# Mutating a minibinder against a Shewanella DUF6942 family protein

Target, a DUF6942 family protein from Shewanella: MILGPTSATTIFYLPTAPTLCASWHYRNDDAIDKIVADNGNHWRKILVIMAKLMSPDDDWRQYMASELLKRHEAIVIDAQALSANAHRHIVCGQKMWQQLQLANDNPAKVAESRIIQLPYLDYRQCPNTLIQATREQYLLADINRKSSE

Starting minibinder: SEKFEKELEKLYKELSKILTSPKAQKEYLELYAEFYEVYKKDNPEDDEEFEKKVAEKDPGISKDDVVEVEMILYNFIQENKDEVEEFIKKKLQ

Backbone model:
């Protein structure tokens, strides 16, 4: 299952799908609000963390409201392999690390510039300090790549 | 301790950026004590009751900002665990 555009350059890998209504589509203006309405604050916290990670500036609230899952990132649920066309892979939680055959004893496999291993996306495991550190490493890689083009 | 008092001042400043009600900002230690009870239970279903209370104290706050309040409070408790428990007992009695 994929939530978001198949053309997304960043893929978040999560183990468990949200409940979605039959009319749900990532292009709908209320797509994010519907996920939260149907799943509660567990999924709100996932989406807030994603918006904080993906927002190009410090206005993650605007990113969540208008950009999240629309263009730049998608969620792949219960993946058996990394998406071949994605530029970045953000693999969340030990279940997904093990399922995608990433080293469980080396959580800092950020050394491969395209694969980022994070804990599961909840504030008890992924606090603001980890989000900021991940952004700084991630944003610097983007800035350097774009500057050389 | 003097270090912990500085951490409380930092907490006040961080929460005041998110909370929209001056009363909620002033009463941040009561929000913190209520969150500590949710933190001790470590049950995500109890988060919803705390979130409703934040919205009652600060009607102008968005639901996404309530999550930010929780993230700030959780981080503070994790960094100051021993001093937090002692402080709550003294301040709110």
């Amino acid at each position: 299952m994929i939530l978001g555009p198949t053309s997304a350059t960043t893929i978040f890998y999560l183990p468990t799908a949200p409940t979605l209504c039959a009319s749900w589509h990532y292009r709908n203006d209320d797509a994010i609000d519907k996920i939260v309405a149907d799943n509660g604050n567990h999924w709100r916290k996932i989406l807030v963390i994603m918006a904080k990670l993906m927002s190009p500036d410090d206005d993650w609230r605007q990113y969540m409201a208008s950009e999240l899952l629309k263009r730049h990132e998608a969620i792949v649920i219960d993946a058996q392999a990394l998406s071949a066309n994605a530029h970045r892979h953000i693999v969340c939680g030990q279940k997904m690390w093990q399922q995608l055959q990433l080293a469980n004893d080396n959580p800092a496999k950020v050394a491969e510039s395209r694969i980022i291993q994070l804990p599961y996306l909840d504030y008890r495991q992924c606090p603001n300090t980890l989000i900021q550190a991940t952004r700084e490493q991630y944003l610097l890689a983007d800035i350097n790549r774009k500057s050389s083009e | 301790s003097e270090k912990f008092e500085k951490e409380l001042e930092k907490l006040y400043k961080e929460l005041s950026k998110i909370l929209t009600s001056p009363k909620a900002q002033k009463e941040y230690l009561e929000l913190y004590a209520e969150f500590y009870e949710v933190y001790k239970k470590d049950n995500p279903e109890d988060d919803e009751e705390f979130e409703k209370k934040v919205a009652e104290k600060d009607p102008g706050i968005s639901k996404d900002d309530v999550v930010e309040v929780e993230m700030i409070l959780y981080n503070f408790i994790q960094e100051n665990k021993d001093e937090v428990e002692e402080f709550i007992k003294k301040k709110l009695q």

All structures and binding effects described here were predicted by computer, and none was measured.

## Candidate 1: E68Y

With E68Y, in binder helix 4, computed binding went down relative to the starting design. The glutamate had formed a salt bridge with target K52 and rested against target W60. Tyrosine is bulkier and uncharged, so it probably suited this basic site less well, although the candidate could not be placed reliably on the target.

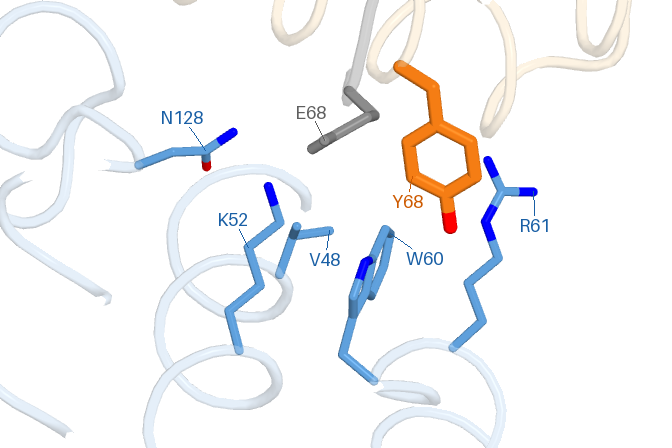
E68Y beside target K52, W60 and R61, with the old side chain in gray, the new one in orange and target residues in blue. Dashes in these pictures mark polar contacts in a single prediction; the text goes by what most predictions agree on, which may be fewer bonds.

## Candidate 2: E68R

E68R was inferior to the starting design by the score. Its binding arrangement was uncertain, but arginine would put a positive charge where glutamate had paired with target K52, plausibly turning attraction into repulsion. The starting design remained the running best.

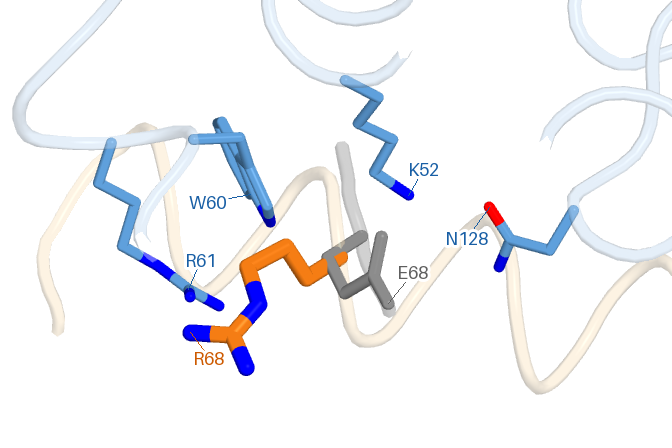
E68R laid onto the earlier design's pose, near target K52, W60 and R61.

## Candidate 3: K63G

Computed binding rose sharply with K63G, in helix 4. The lysine had lain against target R44, bringing two positive charges together, whereas glycine only grazed that residue. Relief of the repulsion probably outweighed the lost packing. This candidate became the running best.

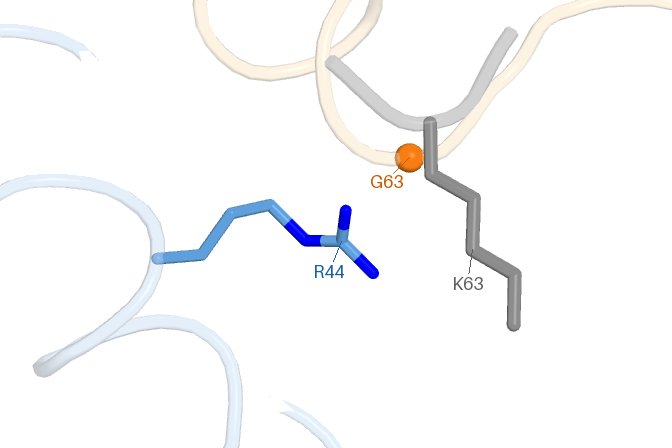
K63G next to target R44.

## Candidate 4: A55F

A55F, in helix 3, lowered computed binding against the running best. Neither alanine nor phenylalanine kept a consistent contact with the target. Binder E51 stopped packing against target N41, but that change offered no clear explanation, and the mutation was dropped.

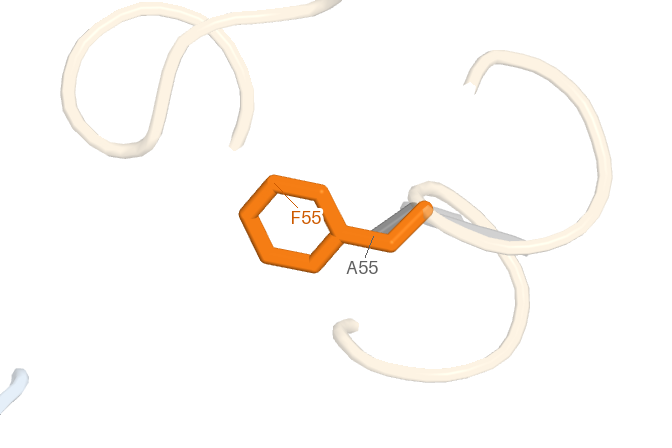
A55F, with no target residue near enough to be drawn.

## Candidate 5: E68D

By the score, E68D was superior to the running best. Aspartate preserved the salt bridge to target K52 and the packing against target W60, and added a bridge to target R61. Elsewhere, binder N75 came to rest on target N128, while binder E51 lost its packing on target N41.

Unlike tyrosine or arginine, the shorter acid retained the negative charge and apparently placed it where two basic residues could share it. The running best now carried K63G/E68D.

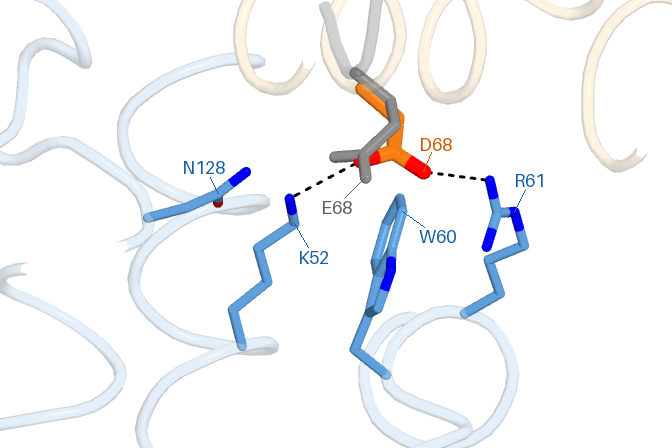
E68D among target K52, W60, R61 and N128.

## Candidate 6: I18T

I18T, in helix 1, left computed binding essentially unchanged. Isoleucine had only brushed target R61, while threonine formed a hydrogen bond with it. Such a bond may add little when both partners could bond to water instead. The running best kept I18.

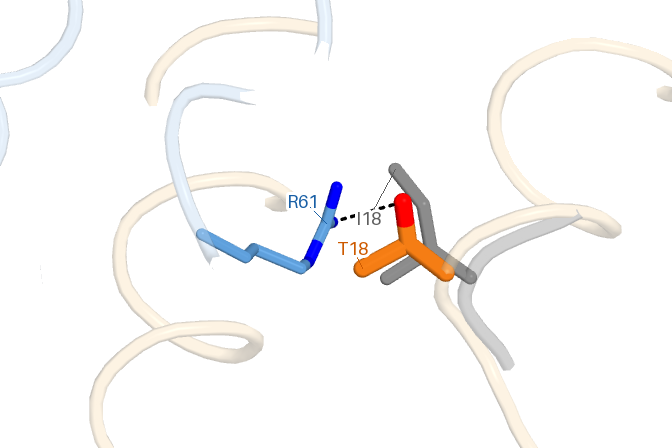
I18T near target R61.

## Candidate 7: V66A

A large fall in computed binding followed V66A, in helix 4. Neither residue had a lasting target contact, and binder E70 even gained a hydrogen bond to target Y123, so the contacts did not explain the loss. Valine may have supported the binder's own fold, and it was retained.

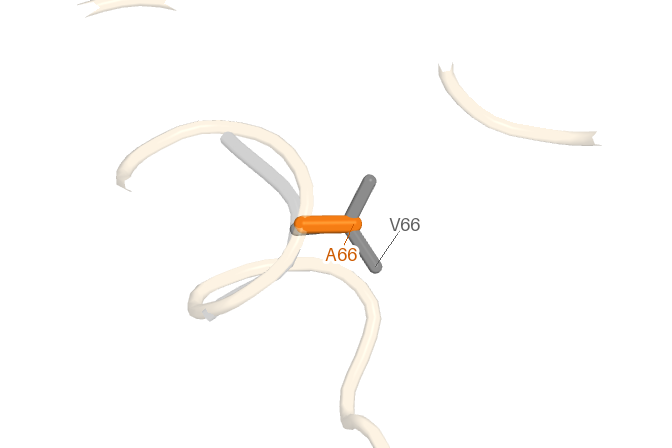
V66A, with no target residue within drawing range.

## Candidate 8: V67W

V67W, in helix 4, was far inferior to the running best by the score. Valine had nestled against target R44, K45 and V48, where the aliphatic stems of arginine and lysine can offer a nonpolar surface. The candidate yielded no dependable model of the complex; tryptophan was probably too large for the space.

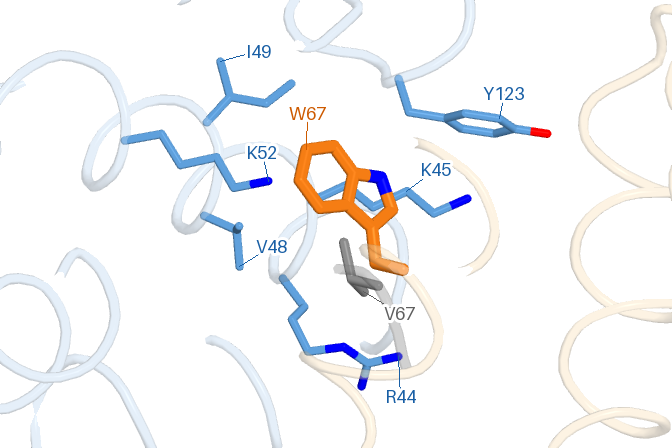
V67W amid target R44, K45, V48, I49, K52 and Y123.

## Candidate 9: E51M

Computed binding dropped steeply with E51M, in helix 3. Glutamate had made a hydrogen bond to target N41 and a salt bridge to target K45; methionine merely packed against N41. Binder E48 picked up a hydrogen bond and packing with N41, but binder D42 and D47 lost their bridges to target R124, and binder E70 lost its bridge to K45. Removing one acid seemed to unsettle a wider charged network.

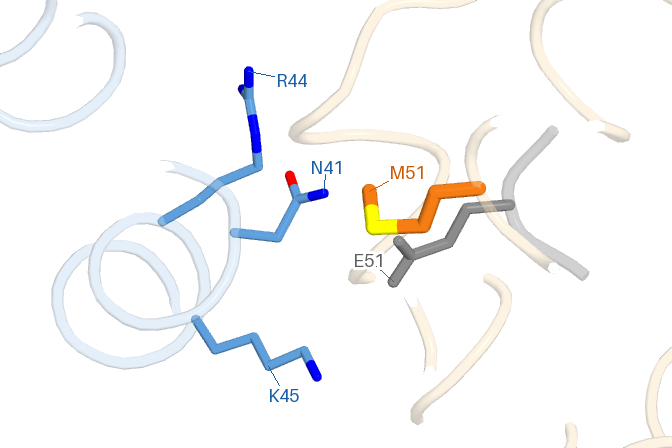
E51M beside target N41, R44 and K45.

## Candidate 10: D47V

D47V, also in helix 3, sent computed binding far down. Aspartate had bridged target K45 and R124 while both hydrogen bonding to and packing against target Y123. Valine, whose side chain can form neither salt bridges nor hydrogen bonds, made only glancing contact with K45 and Y123. New packing of binder D42 on R124 evidently did not compensate.

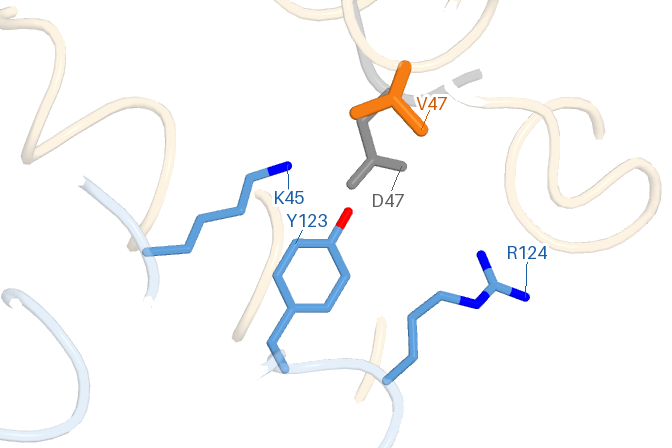
D47V near target K45, Y123 and R124.

## Candidate 11: V67M

The score placed V67M far below the running best. Valine's packing against target R44, K45 and V48 gave way to an uncertain binding arrangement. Methionine is nonpolar and flexible, but like tryptophan it reaches farther than valine, suggesting that this site needed a compact side chain.

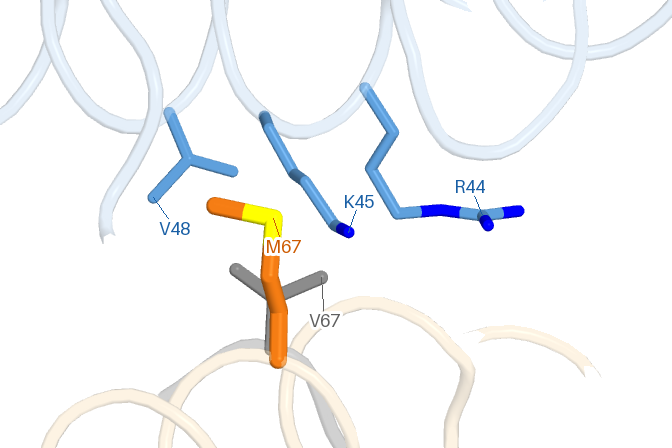
V67M beside target R44, K45 and V48.

## Candidate 12: E51L

With E51L, computed binding went down by a wide margin. Leucine packed against target N41 but lost glutamate's hydrogen bond to it and the bridge to target K45. Binder D42 and D47 again lost their bridges to target R124, and binder F35 left target Y123.

New hydrogen bonds, from the binder P44 backbone to R124 and from binder E70 to Y123, did not make up the difference. As with methionine, nonpolar contact appeared a poor substitute for the acid.

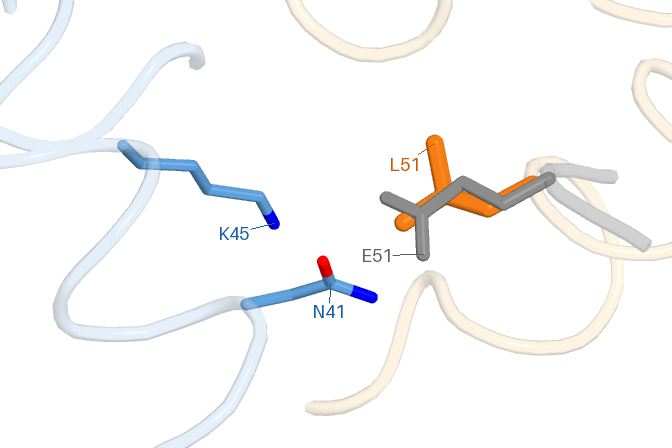
E51L next to target N41 and K45.

## Candidate 13: N43E

N43E, in a binder loop, proved far inferior by the score. Asparagine had lightly touched target R124, and glutamate made no persistent target contact. Also lost were the bridge from binder D42 to R124, the hydrogen bond from binder D47 to target Y123, and the packing of binder N75 on target N128. The mutation may have distorted a loop that positioned the nearby acids.

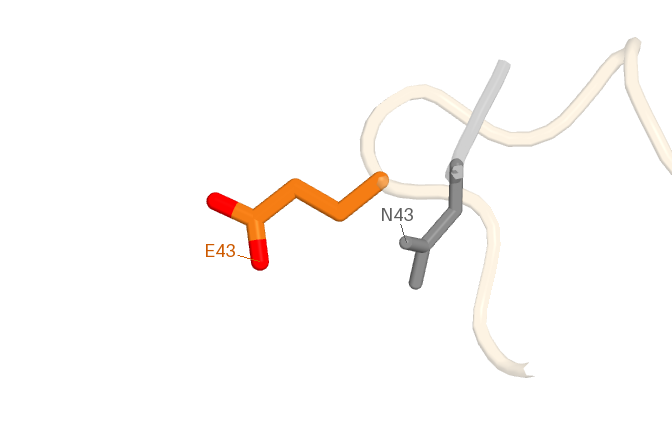
N43E, with no target residue close enough to appear.

## Candidate 14: E51R

E51R reduced computed binding relative to the running best. Arginine packed against target N41 without glutamate's hydrogen bond or its bridge to target K45, and binder E70 also lost its bridge to K45.

Losing the acid was the likely cost in all three mutations here. Arginine did less harm than methionine or leucine despite its positive charge, perhaps because the binder's bridges to target R124 survived.

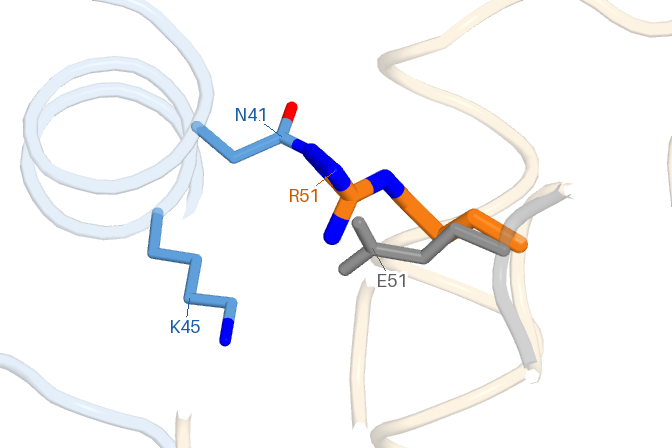
E51R beside target N41 and K45.

## Candidate 15: N43Q

Computed binding declined with N43Q. Glutamine skimmed target R124 just as asparagine had, leaving no contact change to account for the result. Both replacements at this position were longer than asparagine, which may have suited the loop poorly; glutamate's charge, among neighboring binder acids, could explain its heavier penalty.

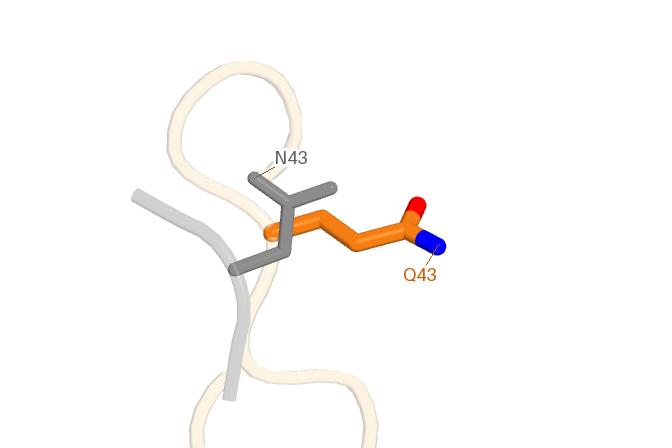
N43Q, with no target residue near enough to be shown.

## Candidate 16: E70K

E70K, in helix 4, brought a large decrease in computed binding. Glutamate had paired with target K45 and lain against target Y123. No trustworthy placement emerged for the candidate, but lysine would remove that pairing and probably repel K45. The running best remained K63G/E68D.

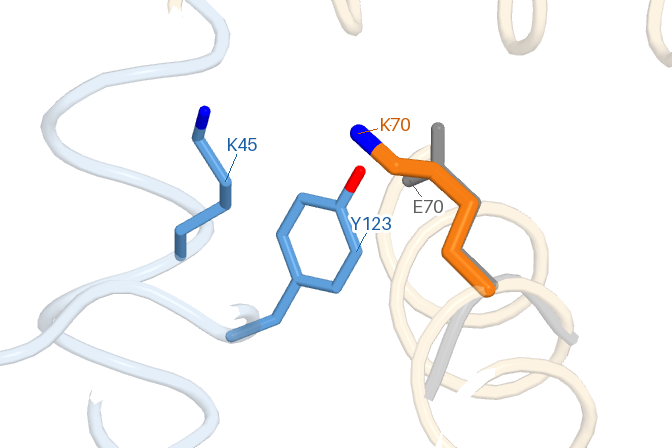
E70K near target K45 and Y123.

## Candidate 17: Y32L

Y32L, in helix 2, raised computed binding above that of the running best. Neither tyrosine nor leucine held a regular contact with the target, so the interface did not explain the gain. Leucine, which favors helices, may have helped the binder's own structure. The mutation was kept.

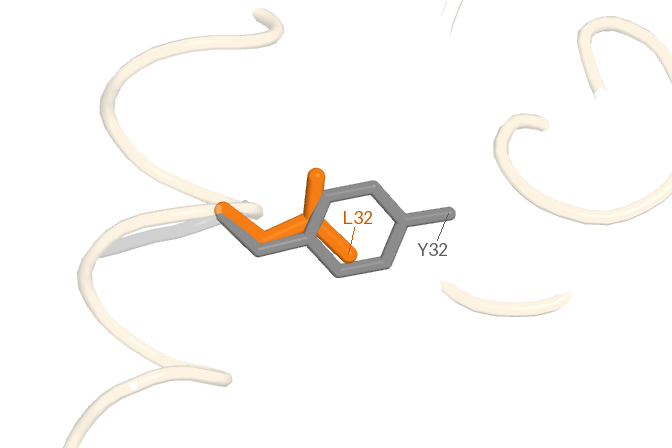
Y32L, with no target residue close enough to be drawn.

## The resulting design

The overall best design carried Y32L/K63G/E68D. It was far superior to the starting design by the score, and its interface was predicted with confidence.

Final sequence: SEKFEKELEKLYKELSKILTSPKAQKEYLELLAEFYEVYKKDNPEDDEEFEKKVAEKDPGISGDDVVDVEMILYNFIQENKDEVEEFIKKKLQ

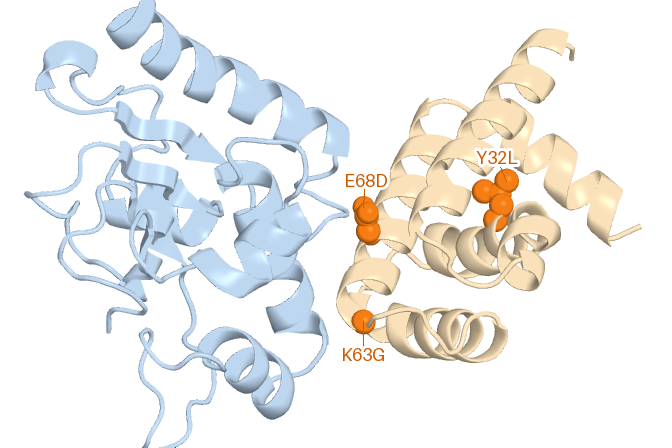
The final complex, with the target in pale blue, the binder in pale orange and the mutated positions Y32L/K63G/E68D as orange spheres.

## What the target wants from a binder

The predictions favored acids facing the target's lysines and arginines. Binder D47, E51 and E70 converged on target K45, and every replacement tried at these positions lowered computed binding. At binder position 68, aspartate did best, pairing with both target K52 and R61. Binder D42, D64 and D65 bridged target R124, R44 and R61, respectively, although they were never mutated.

Nonpolar contacts accompanied these charges. Compact binder V67 was preferred against target R44, K45 and V48. Binder F35, M71 and Y74, also untested, packed around target Y123, with M71 reaching target I49 and Y74 reaching target P127.

Binder positions with little or no target contact mattered too: the predictions favored glycine over lysine at 63 and leucine over tyrosine at 32, along with the original N43, A55 and V66. They argued against positive charge at binder positions 63, 68 and 70, larger side chains at 43 and 67, and trading well-paired acids for nonpolar residues.